# Shaping a minibinder against an ArsR-family regulator

The target was an ArsR-family transcriptional regulator from Verrucomicrobiota, a DNA-binding protein of which this sequence may be just one domain. The binding site took in one face of a helix, the N-terminal tail, and neighboring loops and strands.

Target sequence: MKQYEHPELDSVDIANVLQALADPCRLQIVRHLLESPEQEFACNEFPIEGAKATRSHHFQILRGAGIIRTRVDGTKCMTSLRREELDQRFPGLVAFLTQSAASPASV

The starting design was an 88-residue minibinder: ESEVEILKRKVEENREEFVAIMREYVPDVSEERAVELLNDFVEWEFGYNGPEYFFEDLMDYFKKFLGEEEALRKVKELADKILEKLAQ

Computed backbone of the complex, before any changes:
């Protein structure tokens, strides 16, 4: 059964993470995950707009930077934050993003 | 029978036409690989929160030759052509 591949965070540079987060839509995805950090969400449960390919592109960028994990359950995909791994690899990053996300509707 | 299963069968029943569409964009794709990508397309486009393998594999392919924005445009063009054929 096909599954998504995710980078090991030891191979991810902070520059890649910062580039992935330098977009209002991708920040909105991450903010949504931060509001319920232990919950998985289907792709259509995020408060973002755009054509399907554009939305898929945002998820691909976040996955490639090691920020999110996508799990396939049968024919559905579920997205979650790689919180513990991010905390270990980049101490303070998740706390900073949580604090800076106090006003999620700014776009 | 789900809409995804119906549409995958439509791809198989019109295999040569769909493979020809894939080959307009991925000229050297094998017939077997083209059908695999088409089934992934149906899951991505019509599945309830289906996997995005079609999108990712085609983005990775086009990015070998094109910039990121041009690759994204090519995936959108190909997706639209597949959708037009499925609607017939």
């Amino acid at each position: 059964m096909k599954q998504y591949e995710h980078p090991e965070l030891d191979s991810v540079d902070i520059a890649n993470v910062l580039q992935a987060l330098a977009d209002p839509c991708r920040l909105q995805i991450v903010r949504h995950l931060l509001e319920s950090p232990e919950q998985e969400f289907a792709c259509n449960e995020f408060p973002i707009e755009g054509a399907k390919a554009t939305r898929s592109h945002h998820f691909q960028i976040l996955r490639g930077a090691g920020i999110i994990r996508t799990r396939v359950d049968g024919t559905k995909c579920m997205t979650s934050l790689r919180r513990e791994e991010l905390d270990q690899r980049f101490p303070g990053l998740v706390a900073f993003l949580t604090q800076s996300a106090a006003s999620p509707a700014s776009v | 029978e789900s809409e995804v299963e119906i549409l995958k069968r439509k791809v198989e029943e019109n295999r040569e036409e769909f493979v020809a569409i894939m080959r307009e964009y991925v000229p050297d794709v094998s017939e077997e690989r083209a059908v695999e990508l088409l089934n992934d397309f149906v899951e991505w486009e019509f599945g309830y929160n289906g996997p995005e393998y079609f999108f990712e594999d085609l983005m990775d392919y086009f990015k070998k030759f094109l910039g990121e924005e041009e690759a994204l445009r090519k995936v959108k063009e190909l997706a639209d052509k597949i959708l037009e054929k499925l609607a017939q």

All the structures and outcomes here came from model predictions, and none from an experiment. A script chose the mutations, each time applying them to the template, meaning the best design so far. Mutations always refer to the binder.

## The target's helix and N-terminal tail

The first variant was W44D. In the binder's second helix, W44 lay against the target's K52, A53 and S56, with hydrogen bonds to K52 and S56. The variant came out behind in the prediction. Aspartate kept only the backbone hydrogen bond to K52, and the binder's E52 switched its salt bridge from the target's R63 to K52. A small, charged side chain probably could not replace the indole's broad surface.

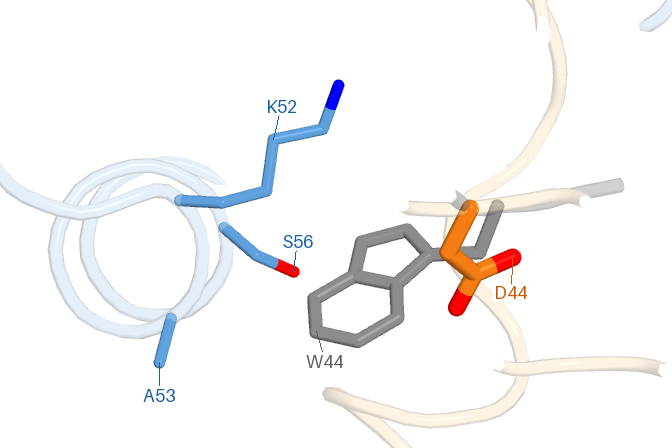
W44D beside the target's K52, A53 and S56, with the old side chain in gray, the new one in orange and target residues in blue. Throughout, dashed lines are the polar contacts of just the one model drawn; the text follows the consensus of the predictions, so the two can differ.

E45S/E56D shortened two glutamates. E45, in the second helix, only grazed the target's K52, while E56, in the third, rested on the target's Y4 and Q60 and formed a salt bridge with R63. Predicted affinity fell sharply, and the model could not place the binder reliably. Aspartate may have been too short at position 56, but the pairing left the cause open.

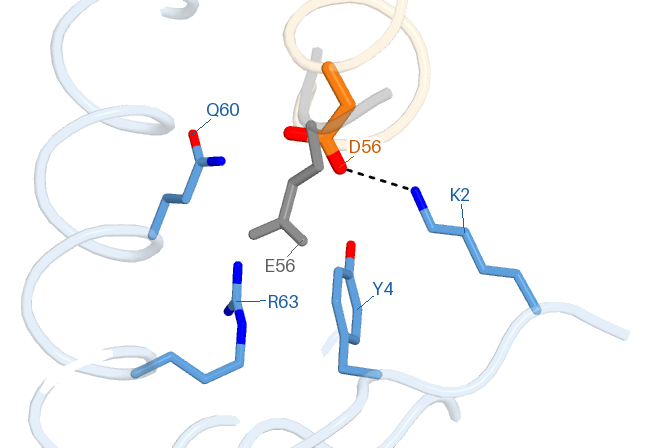
E56D with the target's K2, Y4, Q60 and R63.

In E36N/Y53F, the second-helix residue E36 had no lasting contact with the target. Y53, in the third helix, lay along the target's K2, Q3 and Y4 and hydrogen-bonded to the K2 backbone. This variant scored above the starting design and became the template. N36 stayed clear of the target, while F53 gave up the hydrogen bond, kept the tail contacts and reached the target's V72. The binder's M59 also met the target's Q60. A less polar ring may have suited the valine, though neither mutation was tested alone.

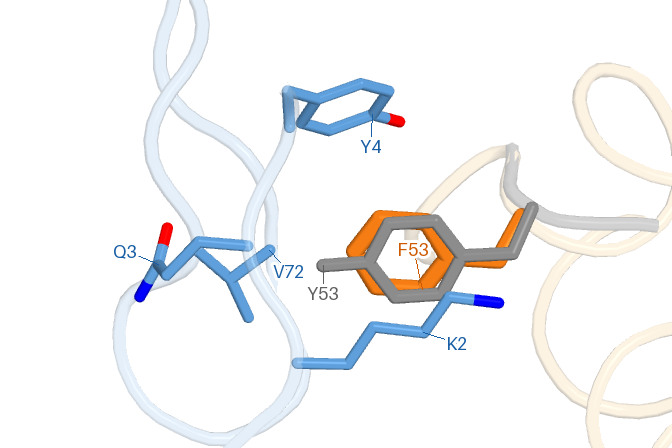
Y53F among the target's K2, Q3, Y4 and V72.

E43M/E68P changed a second-helix glutamate that brushed the target's T75 and a fourth-helix glutamate that leaned on and hydrogen-bonded to its H57. The result was expected to be a weaker binder. M43 settled against T75, but P68 made no persistent contact, and the binder's M59 left Q60. Losing the histidine contact, or putting proline in a helix, may have outweighed anything methionine added.

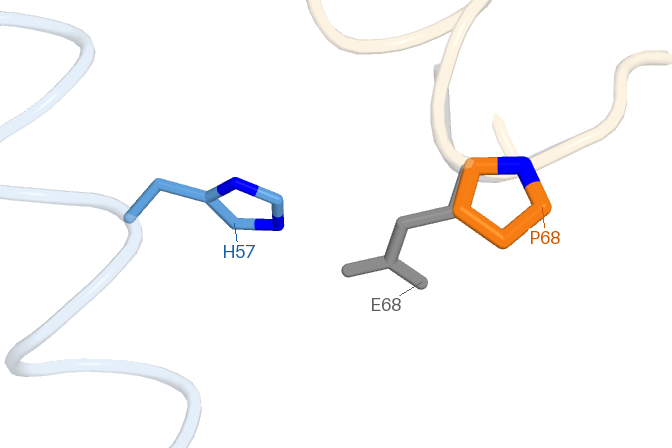
E68P next to the target's H57.

## The binder's loop and the face around H57

E45D/N49H combined a change at E45, on the fringe of the target's K52, with one in the loop between the binder's second and third helices. There N49 touched the target's A42, N44 and K76, hydrogen-bonded to N44 and paired backbone to backbone with C77. The variant scored far below the template, with no dependable bound arrangement. Histidine might have crowded the site, although E45D could also have contributed.

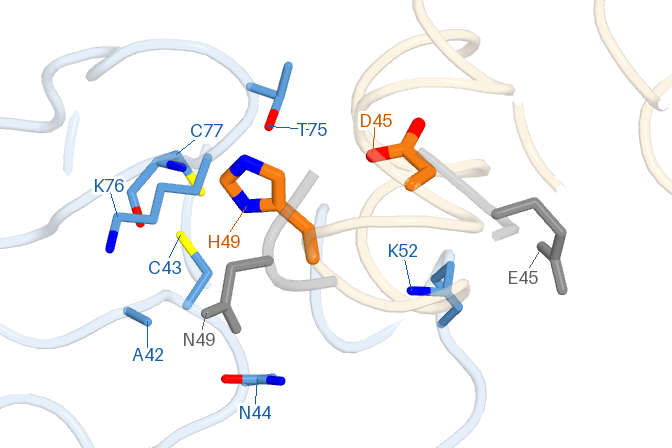
N49H and E45D laid onto the earlier design's pose, near the target's A42, C43, N44, K52 and T75 to C77.

F55I replaced a third-helix ring that spanned the target's A53, S56, H57 and Q60. It was predicted to bind much more weakly. Isoleucine reached only A53 and S56, and the surrounding contacts shuffled: the binder's M59 moved from Q60 to H57, and its L72 lost H57. Being hydrophobic was apparently not enough at a position that needed to cover this much of the helix.

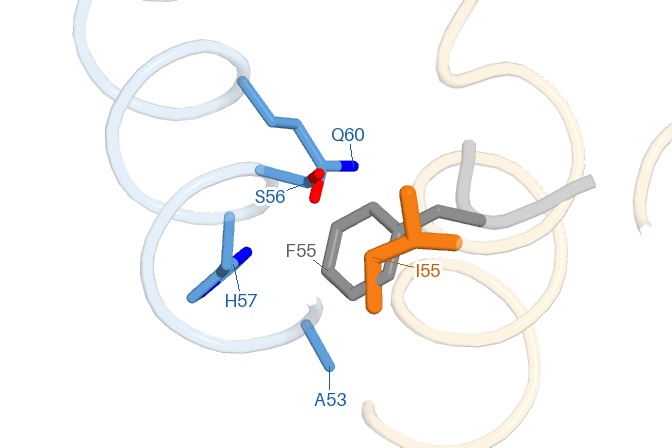
F55I facing the target's A53, S56, H57 and Q60.

N49D put a charge on the loop residue that met the target's A42, N44, K76 and C77, with little change in shape. Predicted affinity fell. Aspartate kept the hydrogen bonds to N44 and C77 but no longer nestled against N44, and the binder's M59 lost Q60. The site may prefer a neutral amide, which can donate hydrogen bonds as well as accept them.

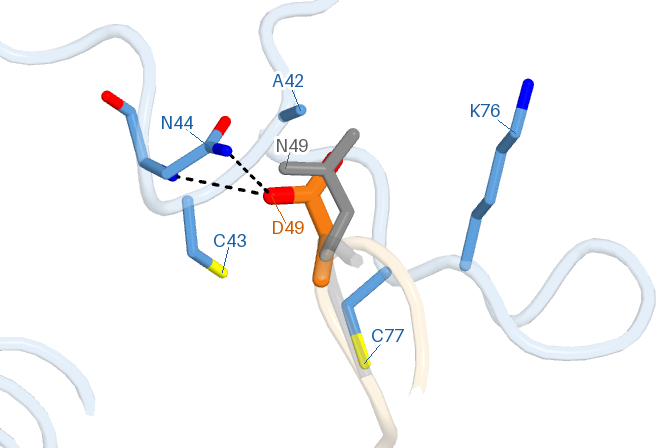
N49D with the target's A42, C43, N44, K76 and C77.

L72Q introduced a polar side chain in the fourth helix, where leucine touched the target's A53 and H57. The variant came out far behind in the prediction, and its position on the target was uncertain. Glutamine probably made a poor substitute in this nonpolar contact, and it may also have disturbed the binder's own packing.

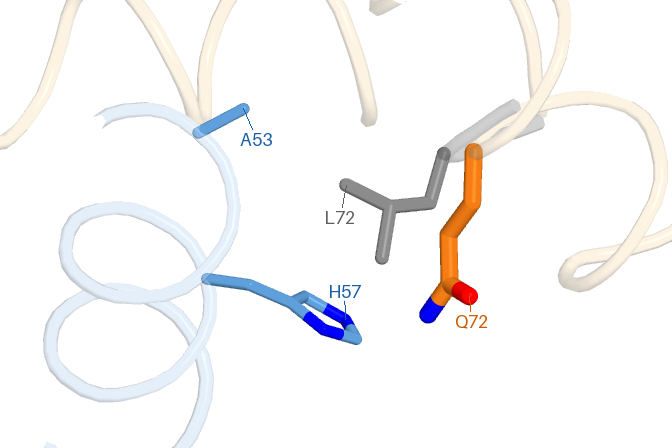
L72Q laid onto the earlier design's pose, beside the target's A53 and H57.

N49L swapped the loop's amide, hydrogen-bonded to the target's N44 and flanked by its A42 and K76, for a hydrocarbon of similar size. The model expected a much weaker binder. Leucine still touched N44 and kept the backbone pairing with C77, but the N44 hydrogen bond and the A42 and K76 contacts disappeared. The binder's W44 also sat less closely on the target's S56. Asparagine's polar groups seemed to matter along with its size.

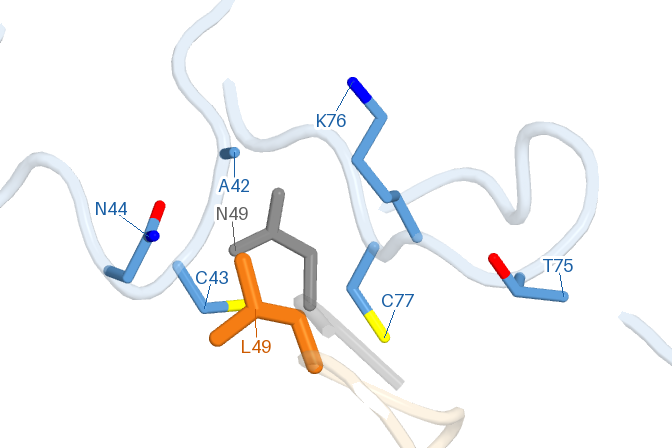
N49L amid the target's A42 to N44 and T75 to C77.

## Around Y4, R63 and A53

E52V/L72D altered two separate patches. The loop residue E52 touched and hydrogen-bonded to the target's Y4 and S56 and formed a salt bridge with R63, while L72 sat against its A53 and H57. Predicted affinity dropped steeply, and no trustworthy complex emerged. Removing a paired charge and adding one at a nonpolar contact were both plausible causes.

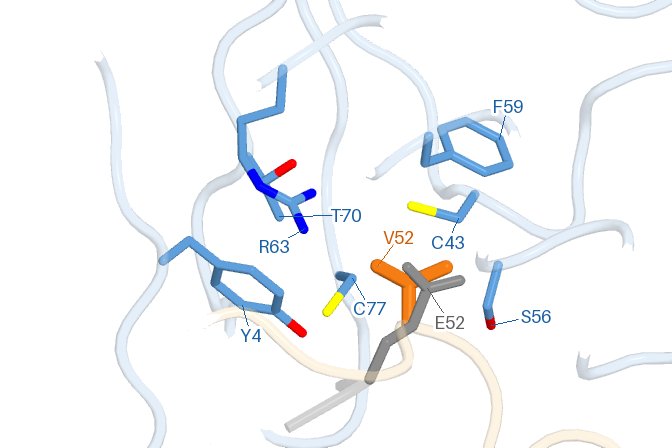
E52V with nearby target residues, including Y4, S56, F59 and R63.

F53T/E56T placed two threonines in the third helix. F53 had covered the target's K2, Q3, Y4 and V72, and E56 had met its Y4, Q60 and R63. The pair scored far below the template, leaving the binding geometry unresolved. Threonine offers neither a ring nor a charge and favors helices less, so several losses may have added up.

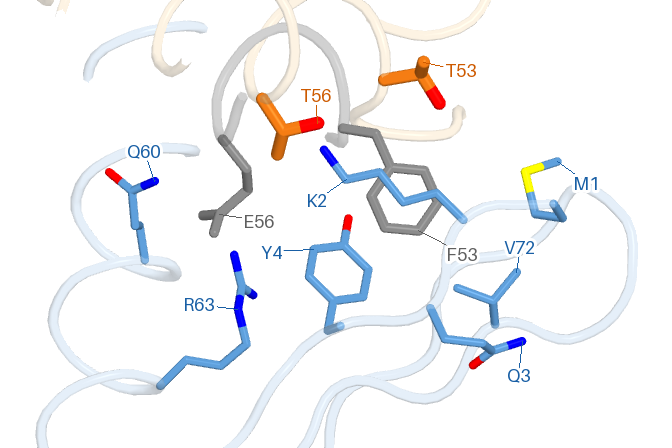
F53T and E56T near the target's M1 to Y4, Q60, R63 and V72.

E45P/E56Y changed the glutamate skimming the target's K52 and the one that bridged to its R63 beside Y4 and Q60. This variant was predicted to bind far more weakly, and the model did not settle on a placement. Proline could have distorted the second helix, and tyrosine could not form the salt bridge, but their effects were inseparable.

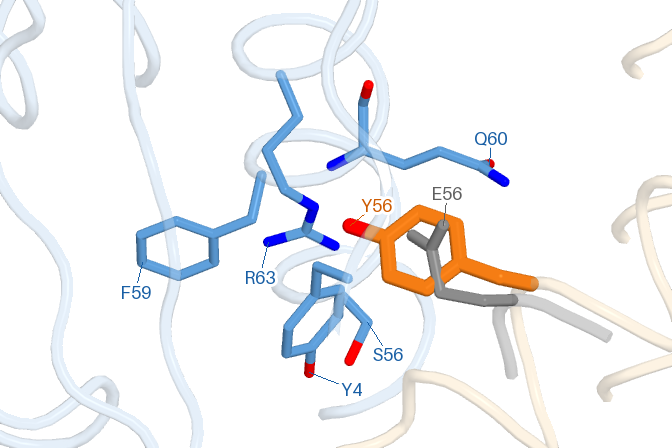
E56Y laid onto the earlier design's pose, with the target's Y4, S56, F59, Q60 and R63.

Y48F/K76F introduced two phenylalanines. The binder's loop residue Y48 lightly touched the target's N44, T75 and K76. The binder's own K76, in the fourth helix, rested on the target's A53 and hydrogen-bonded to T54. The prediction put this variant far behind. F48 made the same glancing contacts, while F76 met A51 and A53 without the T54 bond, and the binder's M59 lost Q60. The missing hydrogen bond may have mattered, though removing the tyrosine hydroxyl could have too.

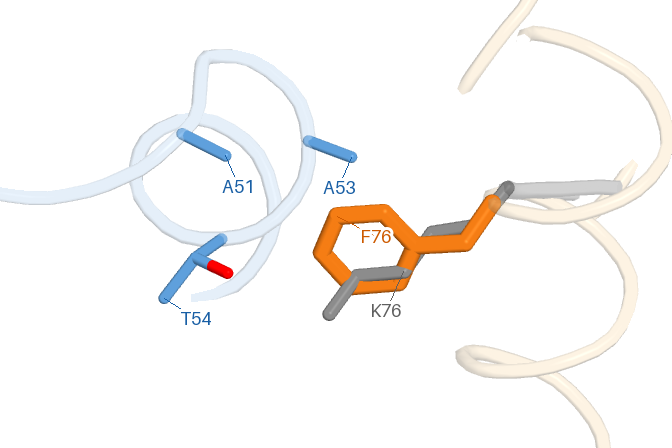
K76F beside the target's A51, A53 and T54.

E52D took one methylene out of the loop glutamate that engaged the target's Y4, S56 and R63. Predicted affinity rose, and the variant became the template, carrying E36N/Y53F with it. Aspartate kept those contacts and added a further hydrogen bond to Y4. Elsewhere, the binder's P51 lost the target's T75, and its L72 lost A53. The shorter side chain probably held the same charge in a better position for this polar cluster.

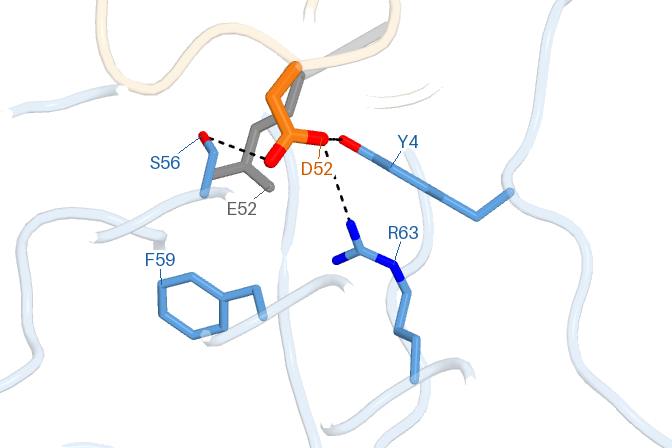
E52D among the target's Y4, S56, F59 and R63.

## The helix from K52 to Q60 and its surroundings

F55T put a small polar residue in place of the ring stretching across the target's A53, S56, H57 and Q60. It scored below the new template. Like isoleucine, threonine touched only A53 and S56. New backbone hydrogen bonds formed with the target's T75 and Q60, while the binder's W44 and N49 each lost some of their hold. Reduced coverage of the helix was again the likely cost, though the contacts did not clearly explain why the drop was milder than with F55I on the earlier template.

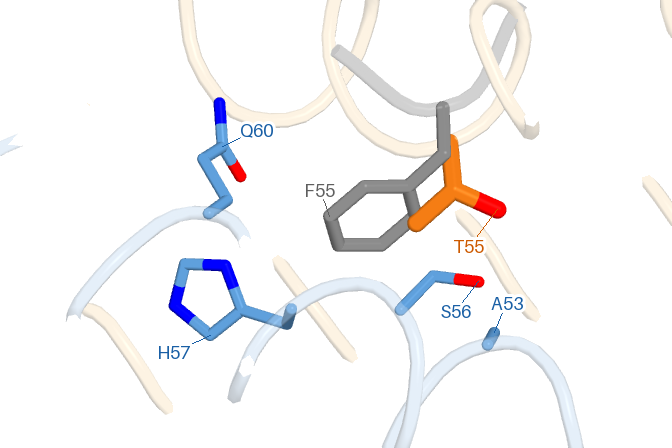
F55T opposite the target's A53, S56, H57 and Q60.

N49D/L72F changed the asparagine that engaged the target's A42, N44 and C77, along with the leucine that now touched only its H57. The combination was expected to be a weaker binder. D49 picked up the target's K76 but hydrogen-bonded to N44 only through that residue's backbone. F72 spread over A53, T54 and H57, while the binder's K76 lost its bond to T54. Since N49D had already come out behind alone, the effect of phenylalanine remained unclear.

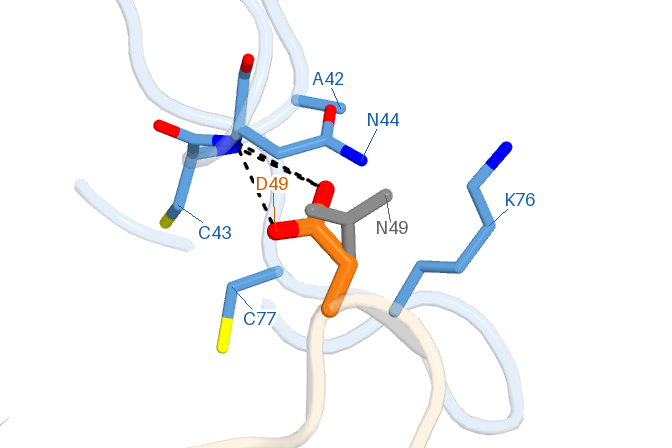
N49D alongside the target's A42, C43, N44, K76 and C77.

E45S, this time by itself, trimmed the glutamate at the edge of the target's K52. Predicted affinity fell. Serine made the same faint contact, so the contacts did not explain the result. Glutamate may have supported the helix or attracted the lysine from a distance. The steeper fall with E45S/E56D hinted that E56D carried its own cost, although the templates differed.

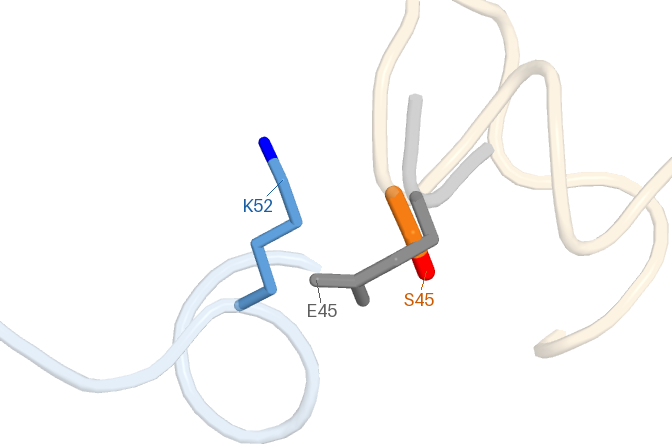
E45S near the target's K52.

F53V/F55L exchanged two third-helix rings for aliphatic side chains. F53 had lain on the target's tail and V72, and F55 on its A53, S56, H57 and Q60. The variant came out far behind in the prediction, without a credible docked structure. Smaller side chains probably left both surfaces poorly covered, though the loss could not be assigned to either mutation.

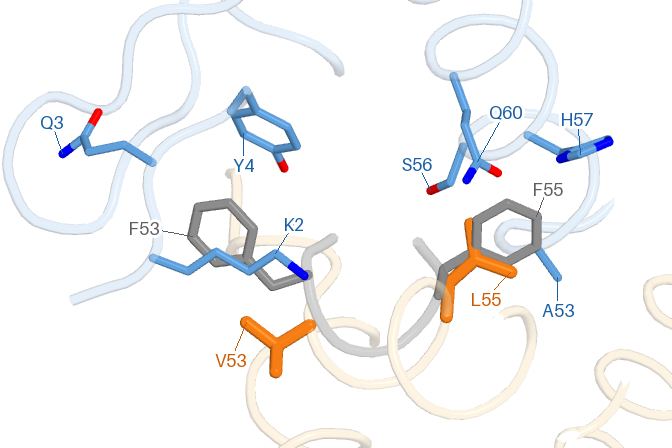
F53V and F55L with the target's K2 to Y4, A53, S56, H57 and Q60.

## What this target wants from a binder

The best design carried E36N/E52D/Y53F. It was predicted to bind much more tightly than the starting design, and the model placed its interface with confidence.

Final sequence: ESEVEILKRKVEENREEFVAIMREYVPDVSEERAVNLLNDFVEWEFGYNGPDFFFEDLMDYFKKFLGEEEALRKVKELADKILEKLAQ

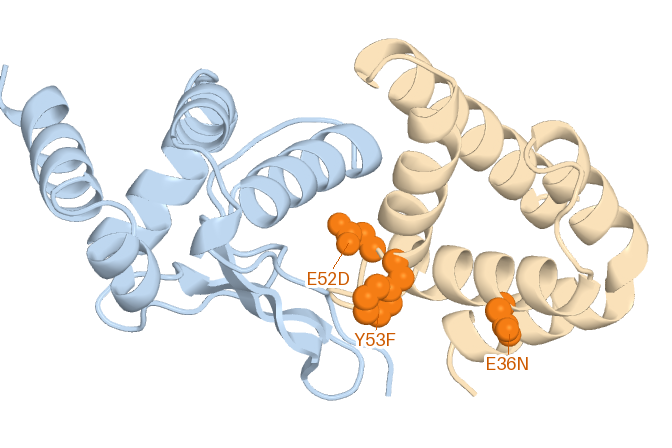
The final complex, with the target in pale blue, the binder in pale orange and side chains that differ from the start as orange spheres.

The predictions favored large aromatic side chains against the target's helix: binder W44 over K52, A53 and S56, and binder F55 reaching on to H57 and Q60. Leucine at binder position 72 also suited the H57 patch. On the target's tail and V72, the preferred designs had phenylalanine at position 53, although it arrived together with E36N.

The polar positions were selective too. The predictions favored a neutral asparagine at binder position 49, facing the target's N44 and C77, and aspartate over glutamate at 52, among its Y4, S56 and R63. Glutamate at 45 outscored serine despite making little contact. Keeping the binder's E56 for R63, E68 for H57 and K76 for T54 also looked preferable, though these were only changed in pairs.

The changes to avoid, by these predictions, were shrinking the interface rings, making position 72 polar, and giving position 49 a charged or purely hydrophobic side chain. Variants with proline in a helix also fared poorly, always alongside a second mutation.